Scientist: The target is nucleoid-associated protein SAV_4556: MIPGGGQPNMQQLLQQAQKMQQDLANAQEELARTEVEGQAGGGLVKATVTGSGELRALVIDPKAVDPEDTETLADLVVAAVQAANENAQALQQQKLGPLAQGLGGGGIPGLPF
The starting binder is this antibody Fv: VH: EVQLLESGGGLVQPGGSLRLSCAASGFTLSRKAMSWVRQAPGKGLEWVSAIIGSGGVTYYADSVKGRFTISRDNSKNTLYLQMNSLRAEDTAVYYCAKGLARLKYWGQGTLVTVSS VL: DIQMTQSPSSLSASVGDRVTITCRASQSIGKSLNWYQQKPGKAPKLLIYAGNRLGSGVPSRFSGSGSGTDFTLTISSLQPEDFATYYCQQYYKIDPATFGQGTKVEIK

Backbone model:
């Protein structure tokens, strides 16, 4: 019979949780400084977002601009930003997926995946 | 008031060609986003083609790519769809519409029938 | 391409009924979804854009809801002029912007 020594103590579990929290924070900081791009309309609008989804830049080709058709431009901008966010989500999976697998596939709190 | 009027539909044999026109009034269609959408009899809506920008950036559905050409003539304020190598499955009412994402103004449609 | 699936394919309802039509996208499209109304022999008319914004001149009995993959068009009190076929359309990927198959609403 093995007395009391067959289970990790609470201090070891706390230290493991603190290390996992730090690894997550480091990955999120890396994502926040990494940029990805998306585009729409065959490149008429290009958007740059961070891995965390913050919009940093828009490049708009003058061929997409008509003061009497601002709705088309707005739609192209939204599409380009959405494409950039898809790429940001892919980058998040790439950087955070190994951490989720180390957690036994249980997911990462605060992320959509 | 924005109005779109399609014309040029009709009966054509498979392998034939037809050019559809869409006359615009109430706005200048140059540099505006314009689309063609078709609807086979008793079926739903299918996007066909679009043109945007002053340089005429064009897009086509895979089912028509290489056979159809979208263009416009700014002097006539008119959008065109040149349809070549027509097939029975191209039979539809063809609508022109103003827009790319939000199709706010539509013409009445013109019927193209491709039949032996 | 992003596939759009509508349900039901048809329904019958009485004047005054609350009618709900659903549209499901094959991937997340945010709120990049339009609803169109098409009456027999007529061109489609834009009802709702950006998931929940009313088009110009559209009665307030029409409303849109949802985001991501699941969207709903609601008619709060069906009127005789609402006999039509309704189509959703995604514009998350603008080339091509794909349509659902349609939902026919019949007035009893």
């Amino acid at each position: 019979m093995i007395p009391g020594g067959g289970q990790p103590n609470m201090q070891q579990l706390l230290q493991q949780a603190q290390k996992m929290q730090q690894d997550l924070a480091n990955a999120q900081e890396e994502l926040a400084r990494t940029e990805v791009e998306g585009q729409a309309g065959g490149g008429l609008v290009k958007a740059t977002v961070t891995g965390s989804g913050e919009l940093r830049a828009l490049v708009i080709d003058p061929k997409a601009v008509d003061p009497e058709d601002t709705e088309t431009l707005a739609d192209l901008v939204v599409a380009a930003v959405q494409a950039a966010n898809e790429n940001a989500q892919a980058l998040q999976q790439q950087k955070l997926g190994p951490l989720a697998q180390g957690l036994g596939g249980g997911g990462i709190p605060g992320l959509p995946f | 008031e924005v109005q779109l009027l399609e014309s040029g539909g009709g009966l054509v044999q498979p392998g034939g060609s037809l050019r559809l026109s869409c006359a615009a009034s109430g706005f200048t269609l140059s540099r505006k986003a314009m689309s063609w959408v078709r609807q086979a009899p008793g079926k739903g809506l299918e996007w066909v083609s679009a043109i945007i920008g002053s340089g005429g950036v064009t897009y086509y559905a895979d089912s028509v790519k290489g056979r159809f050409t979208i263009s416009r003539d700014n002097s006539k304020n008119t959008l065109y769809l040149q349809m070549n190598s027509l097939r029975a499955e191209d039979t539809a009412v063809y609508y022109c519409a103003k827009g790319l994402a939000r199709l706010k103004y539509w013409g009445q449609g013109t019927l193209v029938t491709v039949s032996s | 391409d992003i596939q759009m699936t509508q349900s039901p394919s048809s329904l019958s309802a009485s004047v005054g009924d609350r009618v709900t039509i659903t549209c499901r996208a094959s991937q997340s499209i945010g709120k990049s979804l339009n609803w169109y109304q098409q009456k027999p022999g007529k061109a489609p008319k834009l009802l709702i854009y950006a998931g929940n914004r009313l088009g110009s001149g559209v009665p307030s009995r029409f409303s849109g809801s949802g985001s991501g993959t699941d969207f709903t068009l609601t008619i709060s009190s069906l009127q005789p002029e609402d006999f039509a076929t309704y189509y959703c359309q995604q514009y998350y990927k603008i080339d091509p912007a794909t349509f659902g198959q349609g939902t026919k609403v019949e007035i009893k």
Where does it sit?

Colleague: On a largely helical, acidic surface running from Asp66 to Glu86, with a neighbouring patch around Gly41 and Leu44. Numbering is sequential along each chain; antibody residues are marked heavy or light, and the rest are the target's. All structures and binding effects here are computed, not measured.

Scientist: Before I order heavy S54F + light Y92W, does it hurt binding?

Colleague: Yes, predicted binding suffers, so the start remains the working design. Light Tyr92 lies against Gln82 and hydrogen-bonds to Glu86, while heavy Ser54 grazes Lys63. The candidate has no reliable placement, so contacts cannot show which change is responsible.

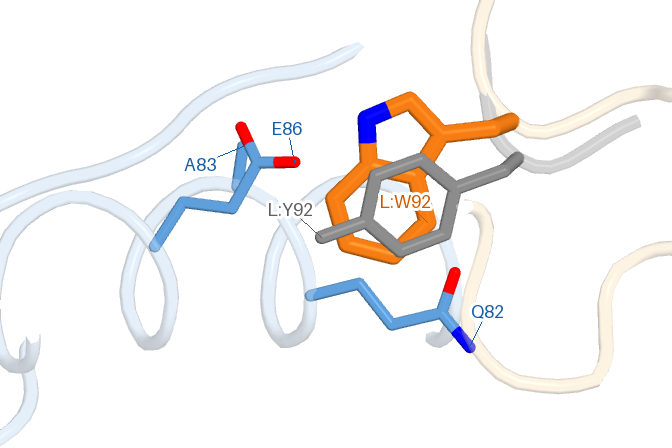
Light Y92W beside Gln82, Ala83 and Glu86, with the old side chain gray, the new one orange and target residues blue. Each close-up shows one of several predicted models, with close polar atoms joined by dashes; the text counts only contacts that most of the models share.

Scientist: Suppose light P96A is introduced. What happens?

Colleague: Binding likely improves, and this becomes the working design. Neither side chain keeps contact with the target, and heavy Lys32 loses its salt bridge to Asp66, so the contacts don't explain the gain. Removing proline may let CDR-L3 settle differently.

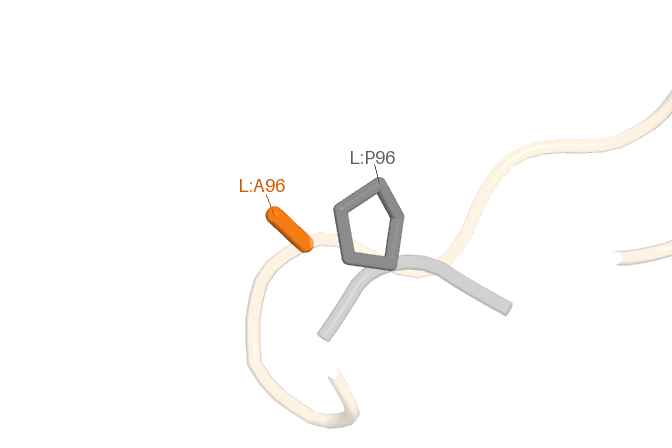
Light P96A, with no target residue near enough to draw.

Scientist: What do you expect from heavy R31A + light G30T + light K31T?

Colleague: Probably no real difference, so they aren't kept. Heavy Ala31 gives up arginine's salt bridge to Asp66, but heavy Lys32 picks one up. Light Thr30 gains a hydrogen bond to Gln82, light Thr31 loses a faint contact there, and light Ser28 loses its bond to Glu86. Gains and losses may cancel.

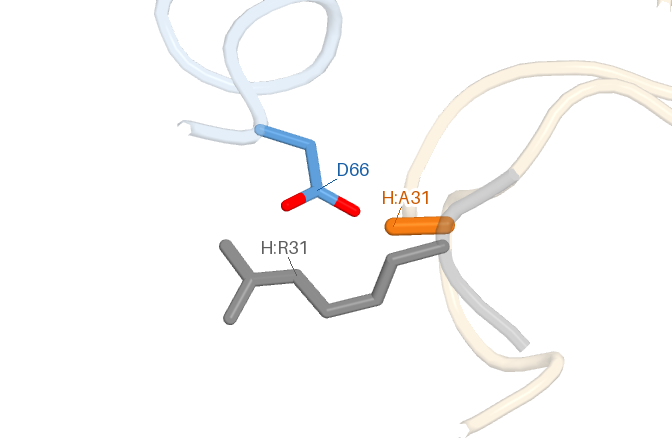
Heavy R31A near Asp66, with the old binder laid onto the new pose.

Scientist: Were the binder to carry light S32L + light N52S, how would it fare?

Colleague: Likely far better than the working design, and both carry forward. Light Ser32 hydrogen-bonds to Gln82, whereas leucine rests against Ala79 and Gln82; light Tyr92 also gains contact with Glu86. Light position 52 has no lasting contact either way. Covering the helix around the small, nonpolar Ala79 plausibly outweighs a hydrogen bond, though this pair doesn't isolate the leucine.

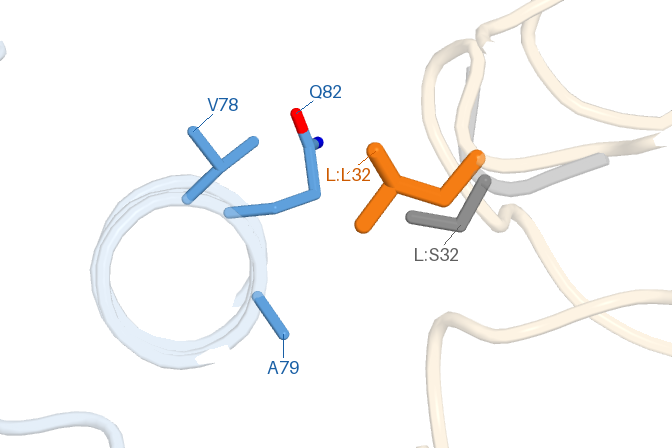
Light S32L beside Val78, Ala79 and Gln82.

Scientist: Rank light G30R against the working design. Which binds more strongly?

Colleague: The working design, by a wide predicted margin, so it stays. Light Gly30 only skims Gln82 and Glu86. Arginine leans on Gln82 and hydrogen-bonds to Gln89, but light Ser28 loses its bond to Glu86 and heavy Arg31 and heavy Lys32 lose contacts with Glu68. A long side chain may disturb how the antibody sits.

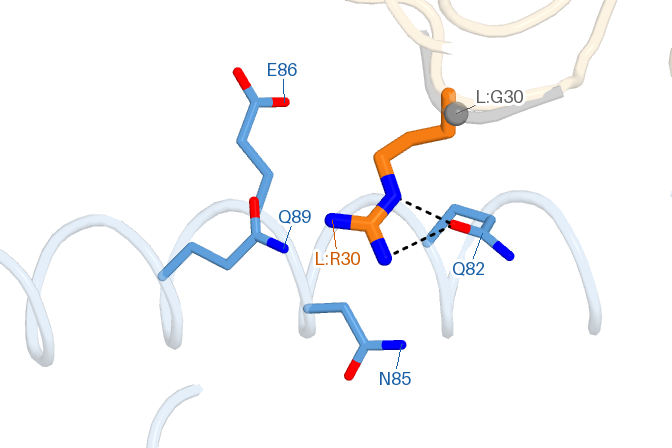
Light G30R with Gln82, Asn85, Glu86 and Gln89.

Scientist: Before heavy R31K + heavy A33R + light Y92S goes on the order sheet, does it hurt?

Colleague: Yes, predicted binding suffers badly, and the changes are dropped. In the working design, heavy Arg31 pairs with Asp66, heavy Ala33 sits against Thr72, and light Tyr92 covers Gln82, Ala83 and Glu86. The candidate finds no dependable pose. Crowding at Thr72 or losing the aromatic ring could contribute, but the effects can't be separated.

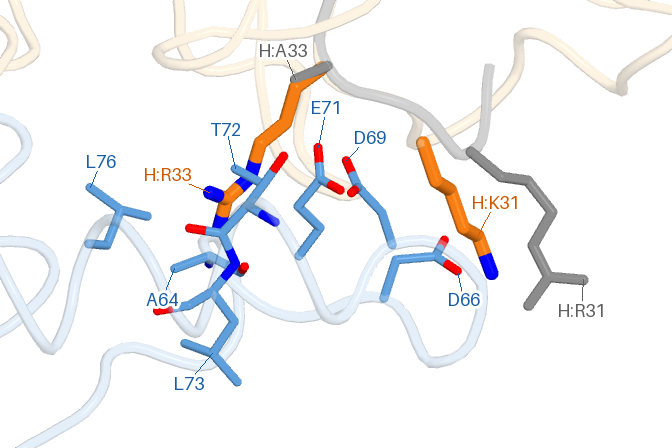
Heavy A33R and heavy R31K near Asp66, Asp69 and Thr72, with the candidate laid onto the earlier design's pose.

Scientist: Suppose we introduce heavy R31G + heavy R102G + light I94L?

Colleague: Binding probably weakens sharply, so none is kept. The glycines remove the salt bridges from heavy Arg31 to Asp66 and from heavy Arg102 to Glu71 and Asp75. Light Ile94 fits against Asp75 and Leu76, while leucine merely brushes Asp75 and Ala79. The pose also shifts. Lost charge pairing is a plausible cause, though no single change can be blamed.

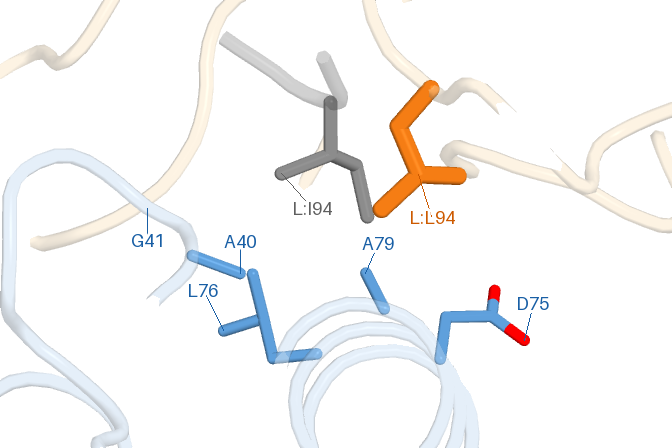
Light I94L among Gly41, Asp75, Leu76 and Ala79.

Scientist: What should heavy K104R do to binding strength, if anything?

Colleague: Probably nothing, so lysine stays. Both positive side chains form a salt bridge with Glu71.

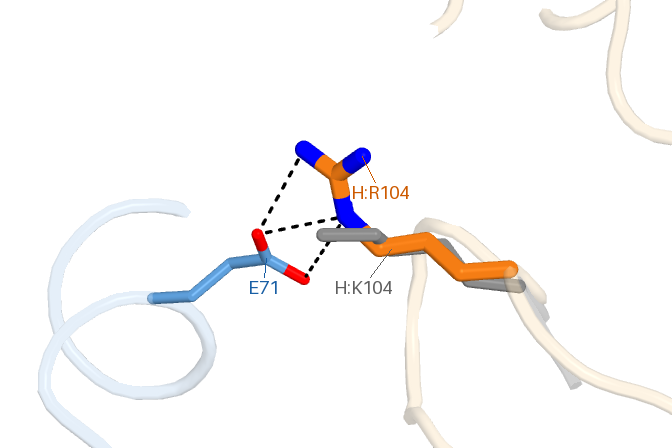
Heavy K104R beside Glu71.

Scientist: How would a candidate carrying light R53L + light Y91W + light Y92F fare?

Colleague: Likely better, and all three join the working design. Light Tyr91 hardly reaches Ala79, whereas the larger tryptophan lies against Asp75 and Val78. Light Phe92 keeps tyrosine's contacts, and light position 53 stays off the target. Light Tyr49 also gains a hydrogen bond to Asp75, and light Ile94 reaches Ala79. Fuller coverage of the helix may explain the gain, but the credit belongs to the set.

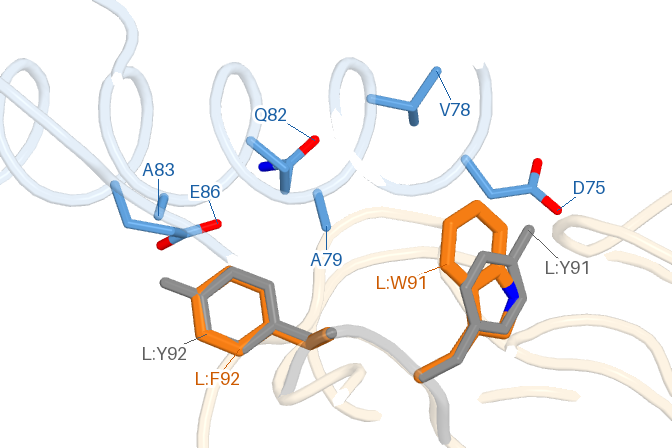
Light Y92F and light Y91W along Asp75, Val78, Ala79, Gln82, Ala83 and Glu86.

Scientist: Which ranks higher, heavy Y59G or the working design?

Colleague: The working design is predicted to bind more strongly, and stays. Heavy Tyr59 rests on Gly41 and hydrogen-bonds to its backbone; glycine does neither, and the CDR-H1 contacts rearrange. A glycine-rich target loop exposes its backbone, which seems to suit tyrosine's ring and hydroxyl.

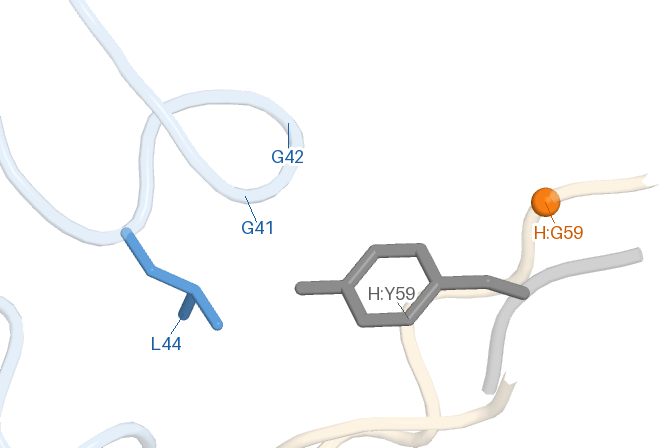
Heavy Y59G beside Gly41, Gly42 and Leu44.

Scientist: Before I order heavy L100E + light D95N, does it cost any binding?

Colleague: Yes, modelled binding weakens, so neither is kept. Heavy Leu100 sits against Thr72 and light Asp95 against Gly41, while their replacements only graze Thr72 and Gly42. Light Ile94 also loses Ala79. Glutamate may be unwelcome on this acidic surface, although either change could be responsible.

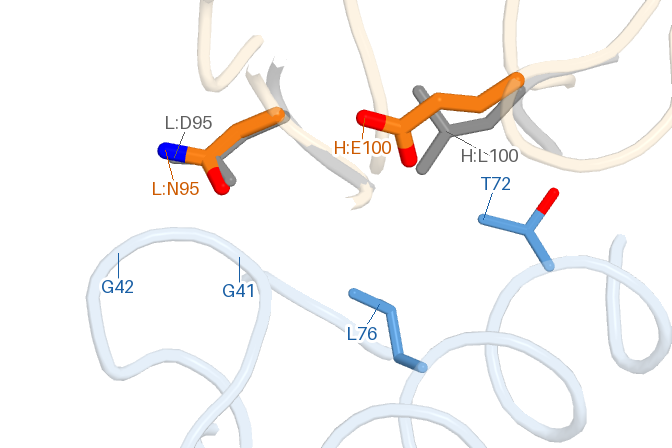
Light D95N and heavy L100E with Gly41, Gly42, Thr72 and Leu76.

Scientist: Suppose heavy K104R goes into the present working design?

Colleague: Probably little difference again. Arginine preserves the bridge to Glu71 and adds nothing new, so lysine remains.

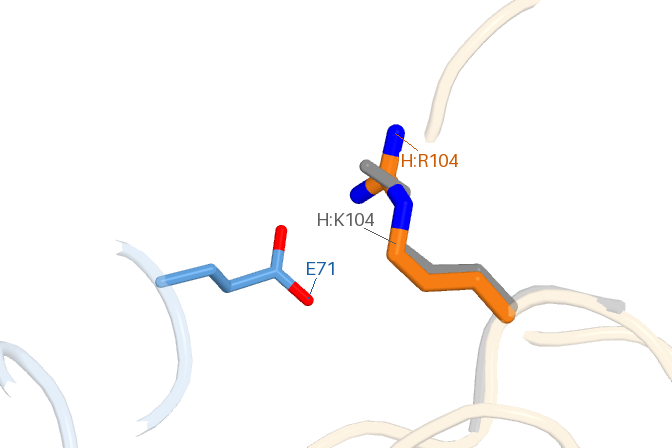
Heavy K104R next to Glu71.

Scientist: What do you expect light L32S to do?

Colleague: Probably weaken binding, so leucine stays. Serine recovers its hydrogen bond to Gln82 but gives up leucine's packing across Val78, Ala79 and Gln82, and heavy Ile52 loses Leu44. This reversal isolates the position and supports the idea that nonpolar coverage is worth more here than the polar bond.

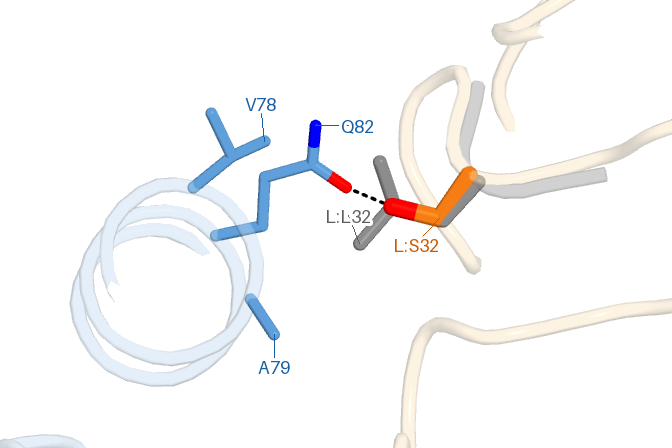
Light L32S facing Val78, Ala79 and Gln82.

Scientist: Were the binder to carry light K31R, how would it compare?

Colleague: Likely on par, and it isn't adopted. The charge is unchanged, and neither side chain consistently reaches the target.

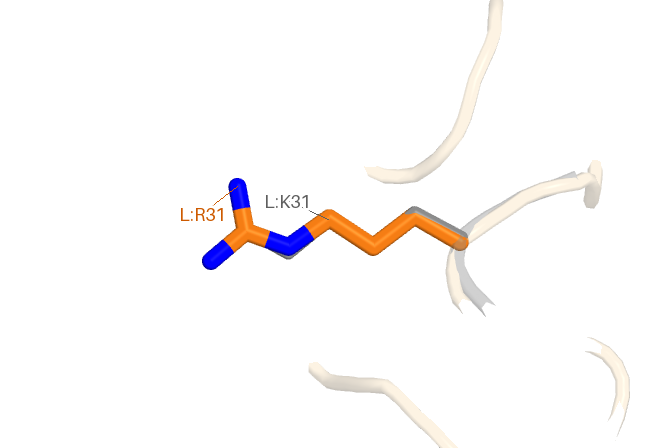
Light K31R, with no target residue within drawing range.

Scientist: Rank light S28K + light G30Y + light F92Y against the working design.

Colleague: The working design appears far stronger, and stands. Light Lys28 loses serine's hydrogen bond to Glu86, although light Tyr92 adds one. Light Tyr30 presses on Gln82, which glycine only skims, and bonds to Gln89, while light Leu32 loses Ala79. The resemblance to light G30R makes bulk at that position a suspect, without proving it.

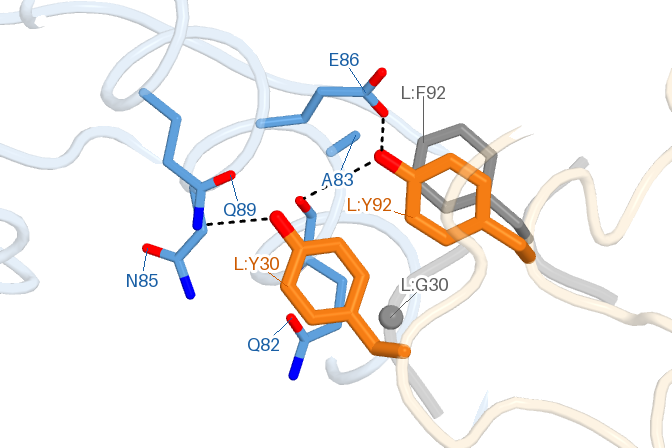
Light F92Y and light G30Y near Gln82, Ala83, Glu86 and Gln89.

Scientist: Before I put heavy S54L on the order sheet, does it hurt?

Colleague: No, it's predicted to be essentially neutral, and serine stays. Serine brushes Val65 and Asp66; leucine makes firmer contact with Asp66, but heavy Lys32 loses its salt bridge to Glu68. The two effects may offset each other.

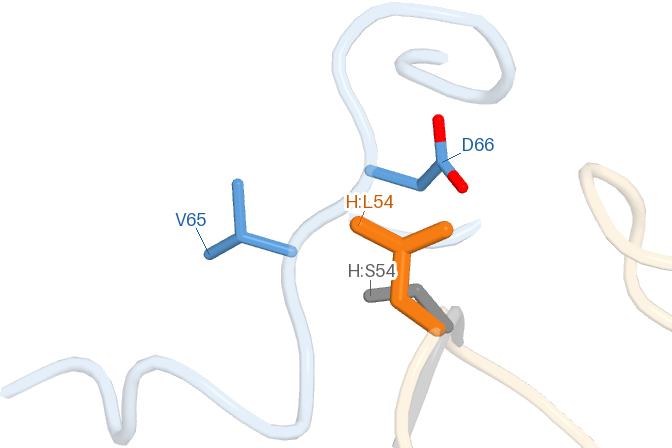
Heavy S54L beside Val65 and Asp66.

Scientist: Suppose heavy K104Q is introduced. What happens to binding?

Colleague: Probably very little, and the working design is unchanged. Glutamine trades the Glu71 salt bridge for a faint touch, while heavy Lys32 loses its Glu68 bridge and heavy Ile52 loses Leu44. The charge seems dispensable, perhaps because heavy Arg102 also pairs with Glu71.

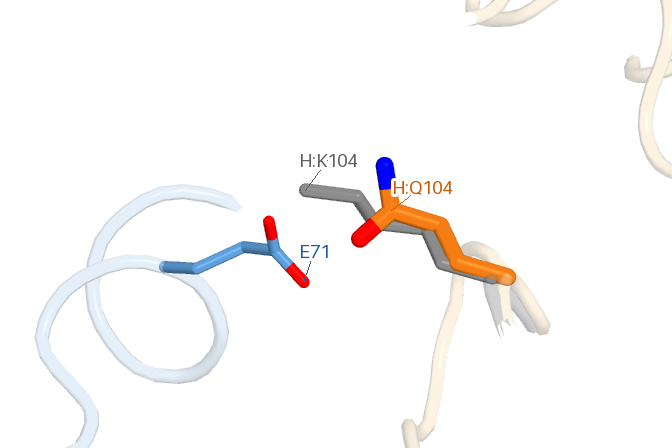
Heavy K104Q beside Glu71.

Scientist: Which design comes out best overall?

Colleague: The one with light S32L + light N52S + light R53L + light Y91W + light Y92F + light P96A. It is predicted to bind far better than the start, with a confidently modelled interface. Its sequence is: VH: EVQLLESGGGLVQPGGSLRLSCAASGFTLSRKAMSWVRQAPGKGLEWVSAIIGSGGVTYYADSVKGRFTISRDNSKNTLYLQMNSLRAEDTAVYYCAKGLARLKYWGQGTLVTVSS VL: DIQMTQSPSSLSASVGDRVTITCRASQSIGKLLNWYQQKPGKAPKLLIYAGSLLGSGVPSRFSGSGSGTDFTLTISSLQPEDFATYYCQQWFKIDAATFGQGTKVEIK

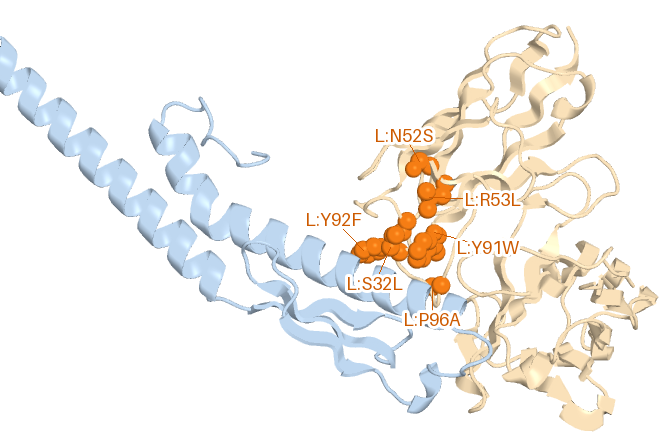
The whole final complex, with the target pale blue, the binder pale orange and side chains that differ from the start as orange spheres.

Scientist: So what does this target want from a binder?

Colleague: The predictions favor nonpolar and aromatic coverage of the helix from Asp75 to Glu86. Light Leu32 has the clearest support, with light Trp91 and light Phe92 favored as part of a set and light Ile94 alongside. They also favor heavy Tyr59 against Gly41, and alanine over proline at light position 96.

Heavy Arg31 and heavy Arg102 meet the acidic patch, while small heavy Ala33 and nonpolar heavy Leu100 cover Thr72, though the evidence for these comes from combined changes. Not every salt bridge matters: heavy position 104 tolerates glutamine, and heavy position 31 tolerates alanine in one combination.

The predictions argue against bulky residues at light position 30 and serine at light position 32. More tentatively, they disfavor removing both of those arginines, crowding heavy position 33, or placing an acid at heavy position 100.